Client: A binder must make up for the water it strips from a surface that mixes greasy side chains, exposed backbone and charges of both signs. How does a nanobody manage that on this CheW-like domain-containing protein from Myxococcia?

The target: MTDSGSSEARPEDRVLIFRLGGGRFGIRLTEVGEVLRLDQPPVAVPGSPAWLAGILNHHGRVVPVLRLDGVLGVAPSTGEQAIHIDLAGEPAALLVDGVDCLECVRPEGPNSQGRQRAWHGDRLLELLTVHELLRAAGV

The starting nanobody: QVQLVESGGALVQPGGSLRLSCAASGFSIRNSGLRWYRQAPGKEREWVAGMNASGTSTSYEDSVKGRFTISRDDARNTVYLQMNSLKPEDTAVYYCNVIGNREYWGQGTQVTVSS

Consultant: We can only go by predictions: every structure and binding effect here is computed, not measured. Numbering is sequential along each chain, with no antibody scheme. Mutations are always in the binder, and each variant is built on and compared with the incumbent, the best design so far.

Client: Take Arg35 to Tyr in CDR1, Ser57 to Pro in CDR2 and Asn101 to Ile in CDR3. On the target, Arg35 salt-bridges Asp69, Ser57 grazes Glu126, and Asn101 hydrogen-bonds to Ala50 and Trp51. Do these undermine what the starting design does well?

Consultant: Yes, predicted binding falls sharply, and no reliable pose emerges. Tyrosine cannot form that salt bridge, which may contribute.

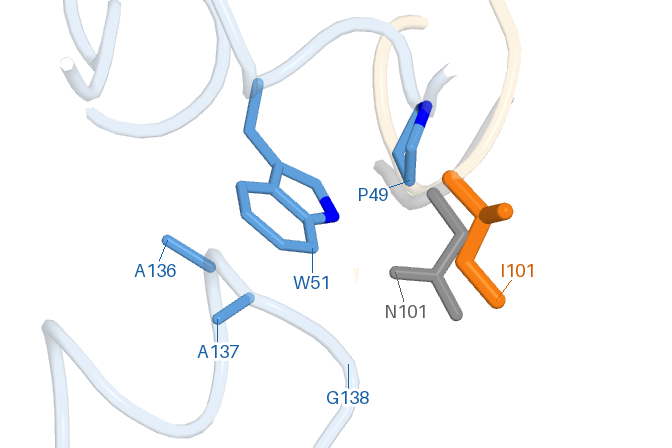
Asn101 to Ile near target Pro49 and Trp51, overlaid on the earlier pose, with the old side chain gray, the new orange and the target blue. These views use one predicted model apiece and draw its polar contacts as dashes; the text follows the consensus of the predictions, so the two can differ.

Client: Do Asn52 to Leu and Ser59 to Glu disrupt association? Asn52 touches target Leu72 and hydrogen-bonds to Glu126; Ser59 bonds to the target's Gly73 backbone.

Consultant: Yes, severely in the model, leaving placement uncertain. Perhaps removing a partner for target Glu126 while adding negative charge nearby is costly.

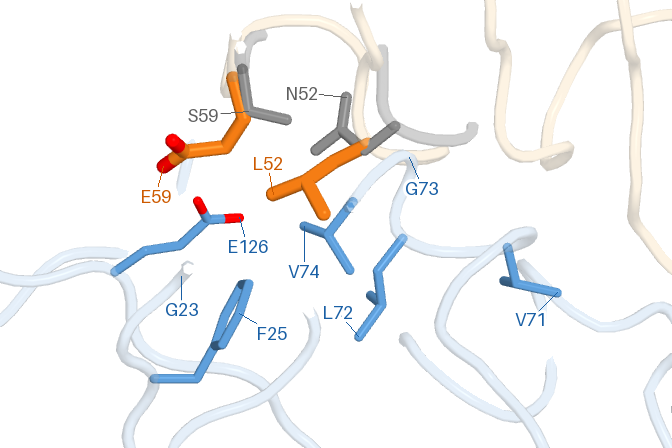
Asn52 to Leu and Ser59 to Glu near target Leu72, Gly73 and Glu126.

Client: Thr56 rests against target Arg115. Should I expect Thr56 to Trp, with Ser59 to Phe, to leave binding intact or change it?

Consultant: Change it, for the worse. Trp56 meets target Arg115 and Glu126, and Phe59 meets Phe25 and Val74, but that added packing doesn't explain the predicted decline.

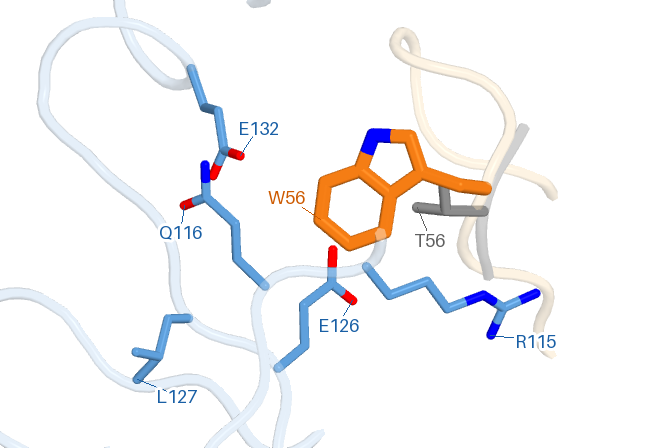
Thr56 to Trp beside target Arg115 and Glu126.

Client: At the same positions, Thr56 to His and Ser59 to Asn would impair recognition. True?

Consultant: True, predicted recognition suffers. Asn59 keeps the bond to target Gly73, but His56 trades target Arg115 for Gln113. Binder Arg35 also loses its hold on target Val74 and Pro76, possibly the real cost.

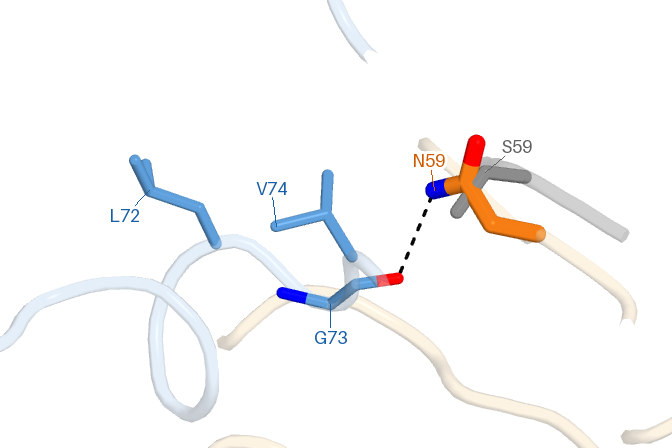
Ser59 to Asn beside target Gly73 and Val74.

Client: Gly33 skims target Gly70 and Val71. Does Gly33 to Ser, with Asn101 to Phe near target Trp51, undermine the incumbent?

Consultant: Yes, heavily, and the prediction finds no dependable pose. Position 33 may lack room for a side chain, though either mutation could be responsible.

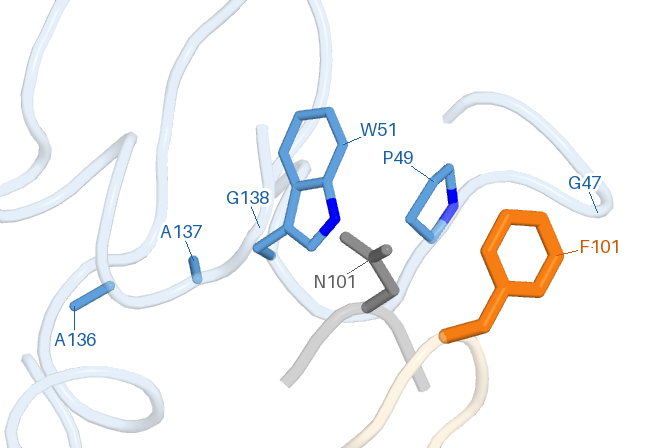
Asn101 to Phe near target Pro49 and Trp51.

Client: Do Asn52 to Asp and Ile99 to Phe disrupt association? Asn52 bonds to target Glu126, while Ile99, in CDR3, touches only target Gly70.

Consultant: No, predicted association is promoted, and both carry forward. Asp52 salt-bridges target Arg115 and pairs backbones with Leu72. Phe99 spreads across target Ala50, Trp51, Arg67, Gly70 and Val71. Charge pairing and broader burial could each help.

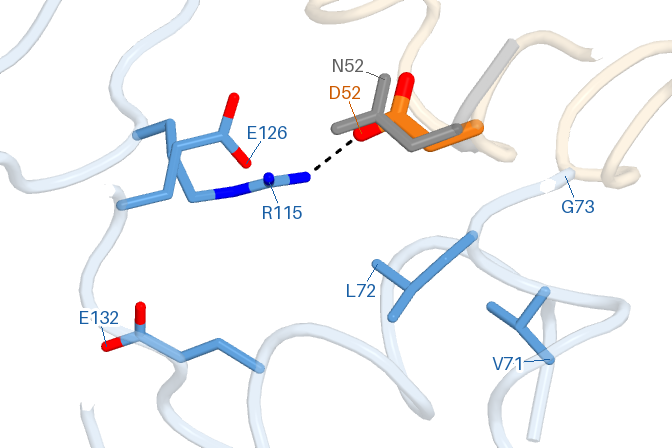
Asn52 to Asp near target Leu72, Arg115 and Glu126.

Client: What should I expect from Arg35 to Glu and Ala53 to Leu? Arg35 pairs with target Asp69; Ala53 bonds to the target's Val71 backbone and touches Ala137.

Consultant: A large predicted loss, with no trustworthy pose. Glutamate would face target Asp69 with the same charge, making repulsion a likely cause.

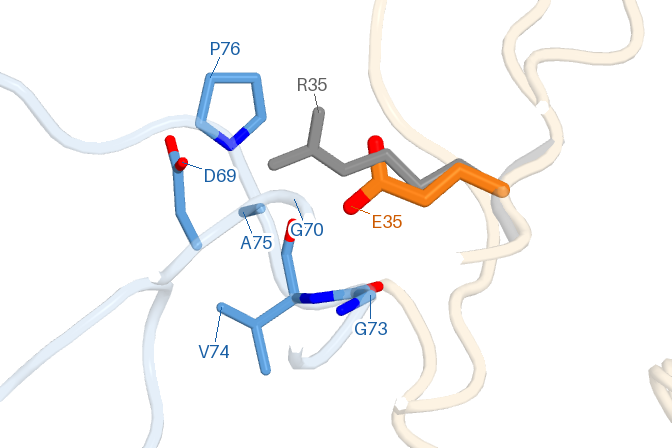
Arg35 to Glu near target Asp69 and Val74, overlaid on the earlier pose.

Client: Arg35 to Lys and Phe99 to Ile, at the target's Asp69 and Trp51 patches respectively, would impair recognition. True?

Consultant: True, greatly, in the model. Lys35 keeps the salt bridge but loses the bond to target Asp69's backbone and sits near positively charged Arg67. Ile99 reaches only target Gly70. Charge alone apparently cannot preserve the interface.

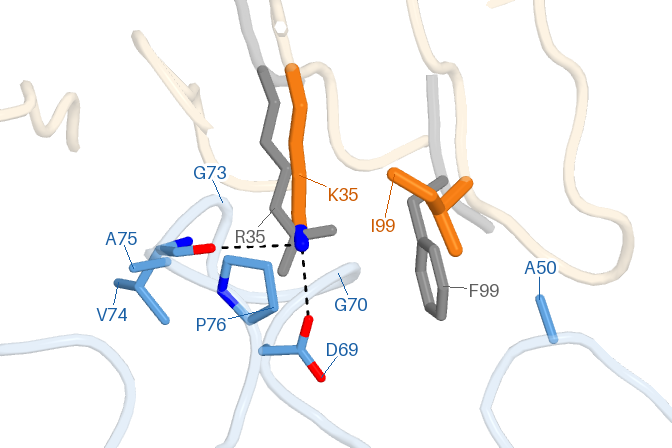
Arg35 to Lys and Phe99 to Ile near target Asp69, Gly70 and Val74.

Client: Asp52 pairs with target Arg115, and Ser57 now bonds to target Glu126. Do Asp52 to Tyr and Ser57 to Ala undermine the incumbent?

Consultant: Yes, predicted binding is much weaker. Tyr52 lies against target Val71, Leu72 and Arg115, but the salt bridge, its backbone bond and Ser57's bond vanish. Packing seems a poor substitute.

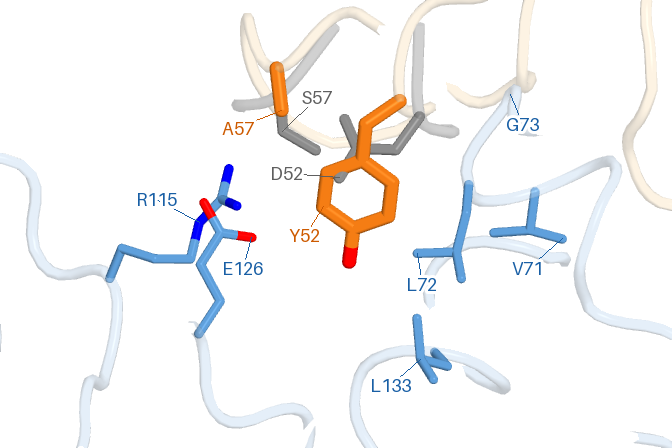
Asp52 to Tyr and Ser57 to Ala near target Leu72, Arg115 and Glu126.

Client: Do Asp52 to Val and Asn101 to Asp disrupt association? The first position faces target Arg115, the second Pro49 and Ala50.

Consultant: Yes, badly, with no credible modelled pose. Valine forfeits the salt bridge, and Asp101 may bring charge to an unwelcoming patch.

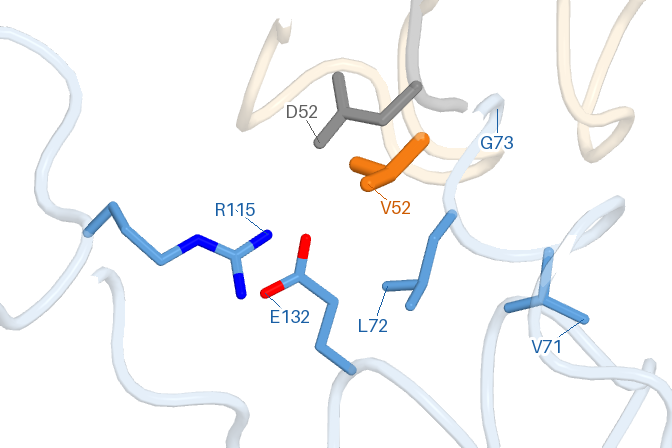
Asp52 to Val near target Leu72 and Arg115.

Client: Phe99 covers target Ala50 and Trp51, which Gly100 only brushes. Do Phe99 to Leu and Gly100 to Leu leave binding intact?

Consultant: No, it is predicted to be far worse, and placement is unresolved. The loop may need the flat ring, glycine's flexibility, or both.

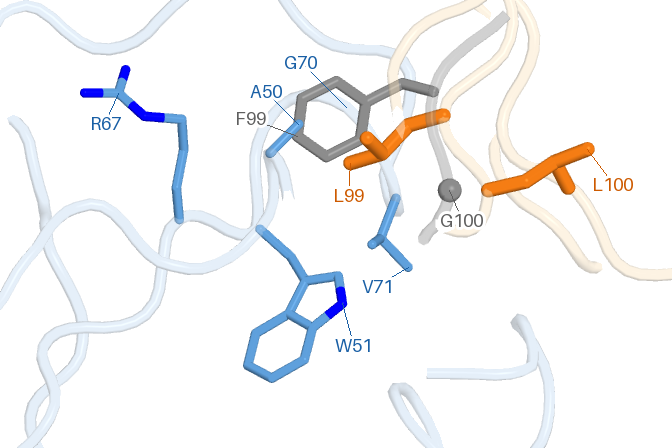
Phe99 to Leu and Gly100 to Leu near target Ala50, Trp51 and Val71.

Client: Gly100 to Phe and Asn101 to Met, in the stretch facing target Pro49 through Trp51, would impair recognition. True?

Consultant: True, by a wide predicted margin. Met101 keeps the same contacts, and Phe100 finds little to hold. Contacts scarcely explain it; replacing glycine might strain the loop.

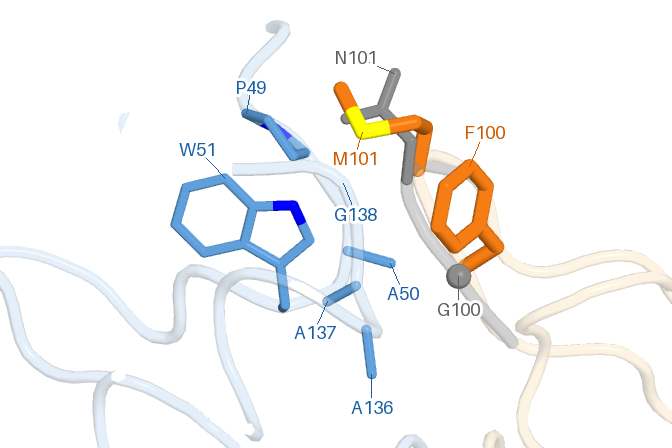
Gly100 to Phe and Asn101 to Met near target Pro49, Ala50 and Trp51.

Client: Do Gly50 to Thr, Asp52 to Met and Phe99 to Ser undermine the incumbent? Binder Gly50 grazes target Gly73; the others engage target Arg115 and Trp51, respectively.

Consultant: Yes, drastically, and the model cannot settle on a pose. Surrendering the salt bridge and the ring together is a plausible reason.

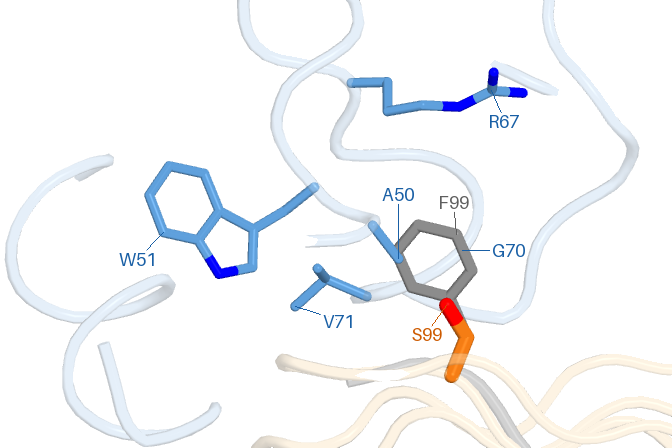
Phe99 to Ser near target Trp51 and Val71, overlaid on the earlier pose.

Client: Ala53 touches target Ala137, while Thr56 touches target Gln113 and bonds to Arg115. Do Ala53 to Val and Thr56 to Phe disrupt association?

Consultant: No, it strengthens in the prediction, and both join the incumbent. Val53 keeps its backbone bond and nestles against target Val71, Ala136 and Ala137. Phe56 lies along target Ser112, Arg115 through Arg117, and Glu126. Both probably fit their surfaces more fully.

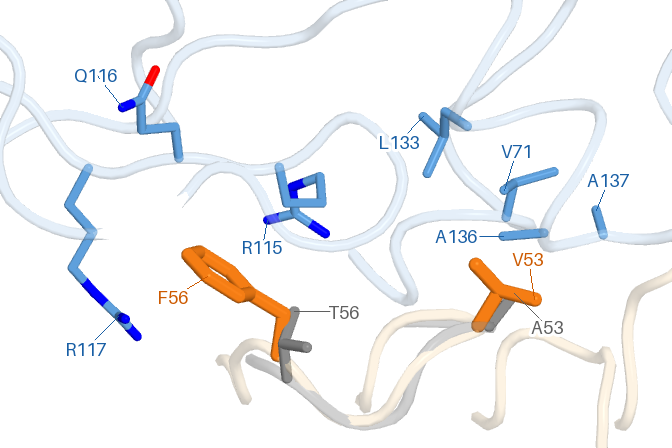
Ala53 to Val and Thr56 to Phe near target Val71, Arg115 and Ala137.

Client: Should I expect Val53 to Leu and Phe99 to Tyr to change binding? Both current residues touch target Val71.

Consultant: Expect it to stay about the same, so the incumbent remains. Leu53 reaches target Leu133 and Tyr99 bonds to the target's Ala50 backbone, but binder Asn31 loses target Ala136 and Ala137. The changes may cancel.

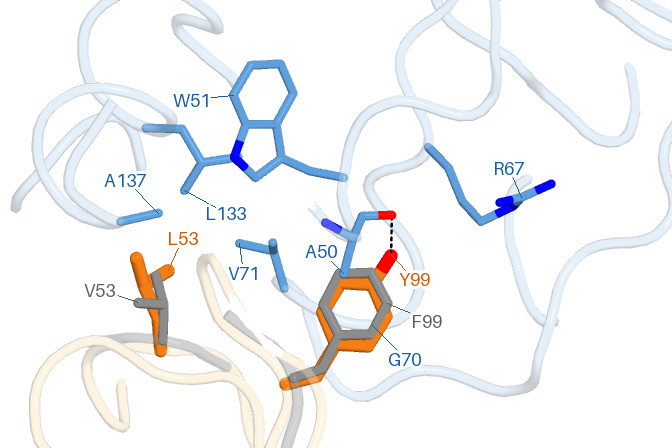
Val53 to Leu and Phe99 to Tyr near target Ala50, Val71 and Leu133.

Client: Leu34 barely reaches target Gly70 and Gly73, Asp52 pairs with target Arg115, and Arg102 skims target Ala50. Leu34 to Ile, Asp52 to Asn and Arg102 to Met would impair recognition. True?

Consultant: True, predicted recognition drops steeply. Ile34 and Met102 remain marginal, while Asn52 keeps target Leu72 but loses Arg115. That points toward the missing charge without isolating it.

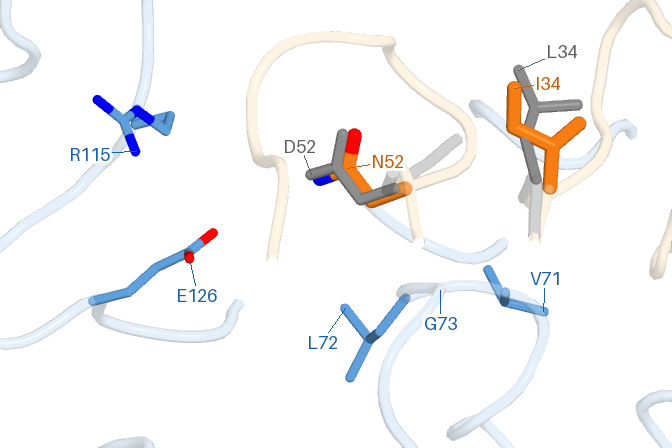
Leu34 to Ile and Asp52 to Asn near target Leu72, Gly73 and Arg115.

Client: Do Ser32 to Ala, Ser59 to Tyr and Asn101 to Tyr undermine the incumbent? Ser32 has no steady contact, Ser59 now just brushes target Gly73 and Val74, and Asn101 engages target Pro49 through Trp51.

Consultant: No, they build on its predicted binding, and all carry forward. Tyr59 packs against target Phe25, Leu72 and Val74 and hydrogen-bonds to Glu126. Tyr101 retains target Pro49 and Ala50 but loses the Trp51 bond; Ala32 stays clear. Tyr59 looks the likeliest contributor, offering both a ring and a hydroxyl.

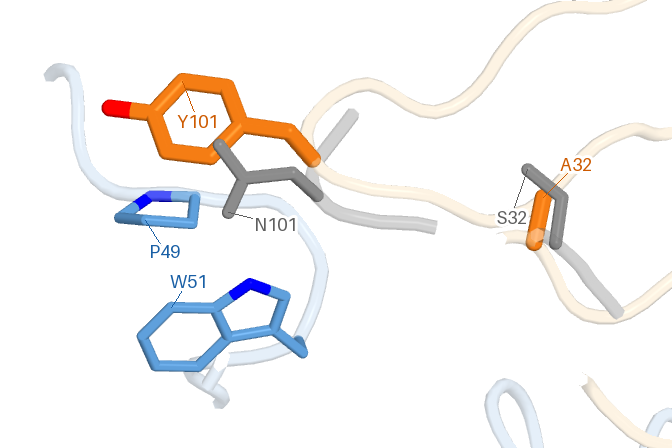
Ser32 to Ala and Asn101 to Tyr, with target Pro49 and Trp51.

Client: Do Val53 to Ala and Tyr59 to Ser disrupt association? Val53 now also touches target Leu133, and Tyr59 spans target Phe25 and Glu126.

Consultant: Yes, the predicted loss is large. Ala53 gives up target Leu133 and Ala136, and Ser59 hardly reaches the target. Both smaller side chains probably leave useful surface uncovered.

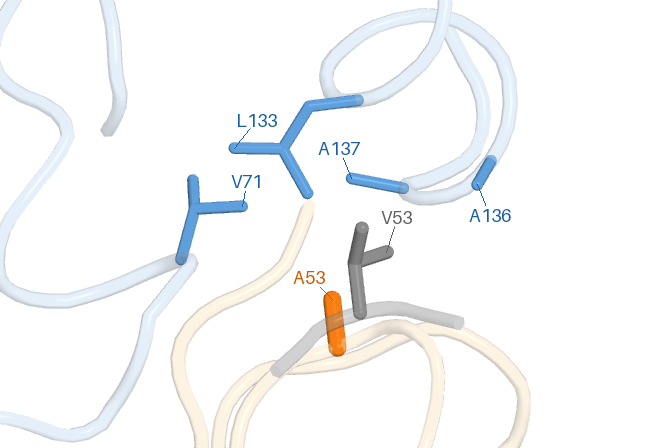
Val53 to Ala near target Val71, Leu133, Ala136 and Ala137.

Client: Which design comes out best, and what does this target want?

Consultant: The best carries Ala32, Asp52, Val53, Phe56, Tyr59, Phe99 and Tyr101. Its predicted binding is far better than the starting design's, with a confidently modelled interface.

Its sequence: QVQLVESGGALVQPGGSLRLSCAASGFSIRNAGLRWYRQAPGKEREWVAGMDVSGFSTYYEDSVKGRFTISRDDARNTVYLQMNSLKPEDTAVYYCNVFGYREYWGQGTQVTVSS

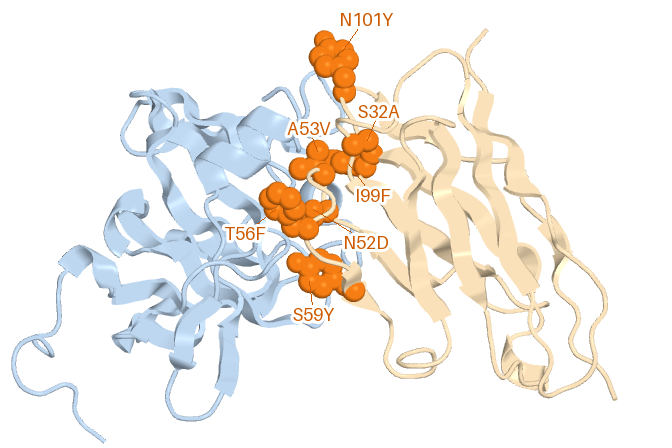
The final complex, with the target pale blue, the binder pale orange and side chains that differ from the start as orange spheres.

Consultant: Mutations always come in groups here, so individual roles are inferences. The predictions favor two salt bridges: binder Arg35 to target Asp69, and binder Asp52 to target Arg115. Binder positions 52, 53 and 101 also pair backbones with target Leu72, Val71 and Ala50, while binder Ser57 bonds to target Glu126.

Around these, they favor fitted packing: valine or leucine at 53 against target Leu133 through Ala137, phenylalanine at 56 along target Arg115, tyrosine at 59 between target Phe25 and Glu126, and phenylalanine or tyrosine at 99 over target Trp51. Binder Tyr37 and Trp47 supply framework contacts with target Val74 through Pro76.

They argue against replacing either salt-bridging residue, shrinking 53, 59 or 99, or adding side chains at the binder's glycines 33, 50 and 100.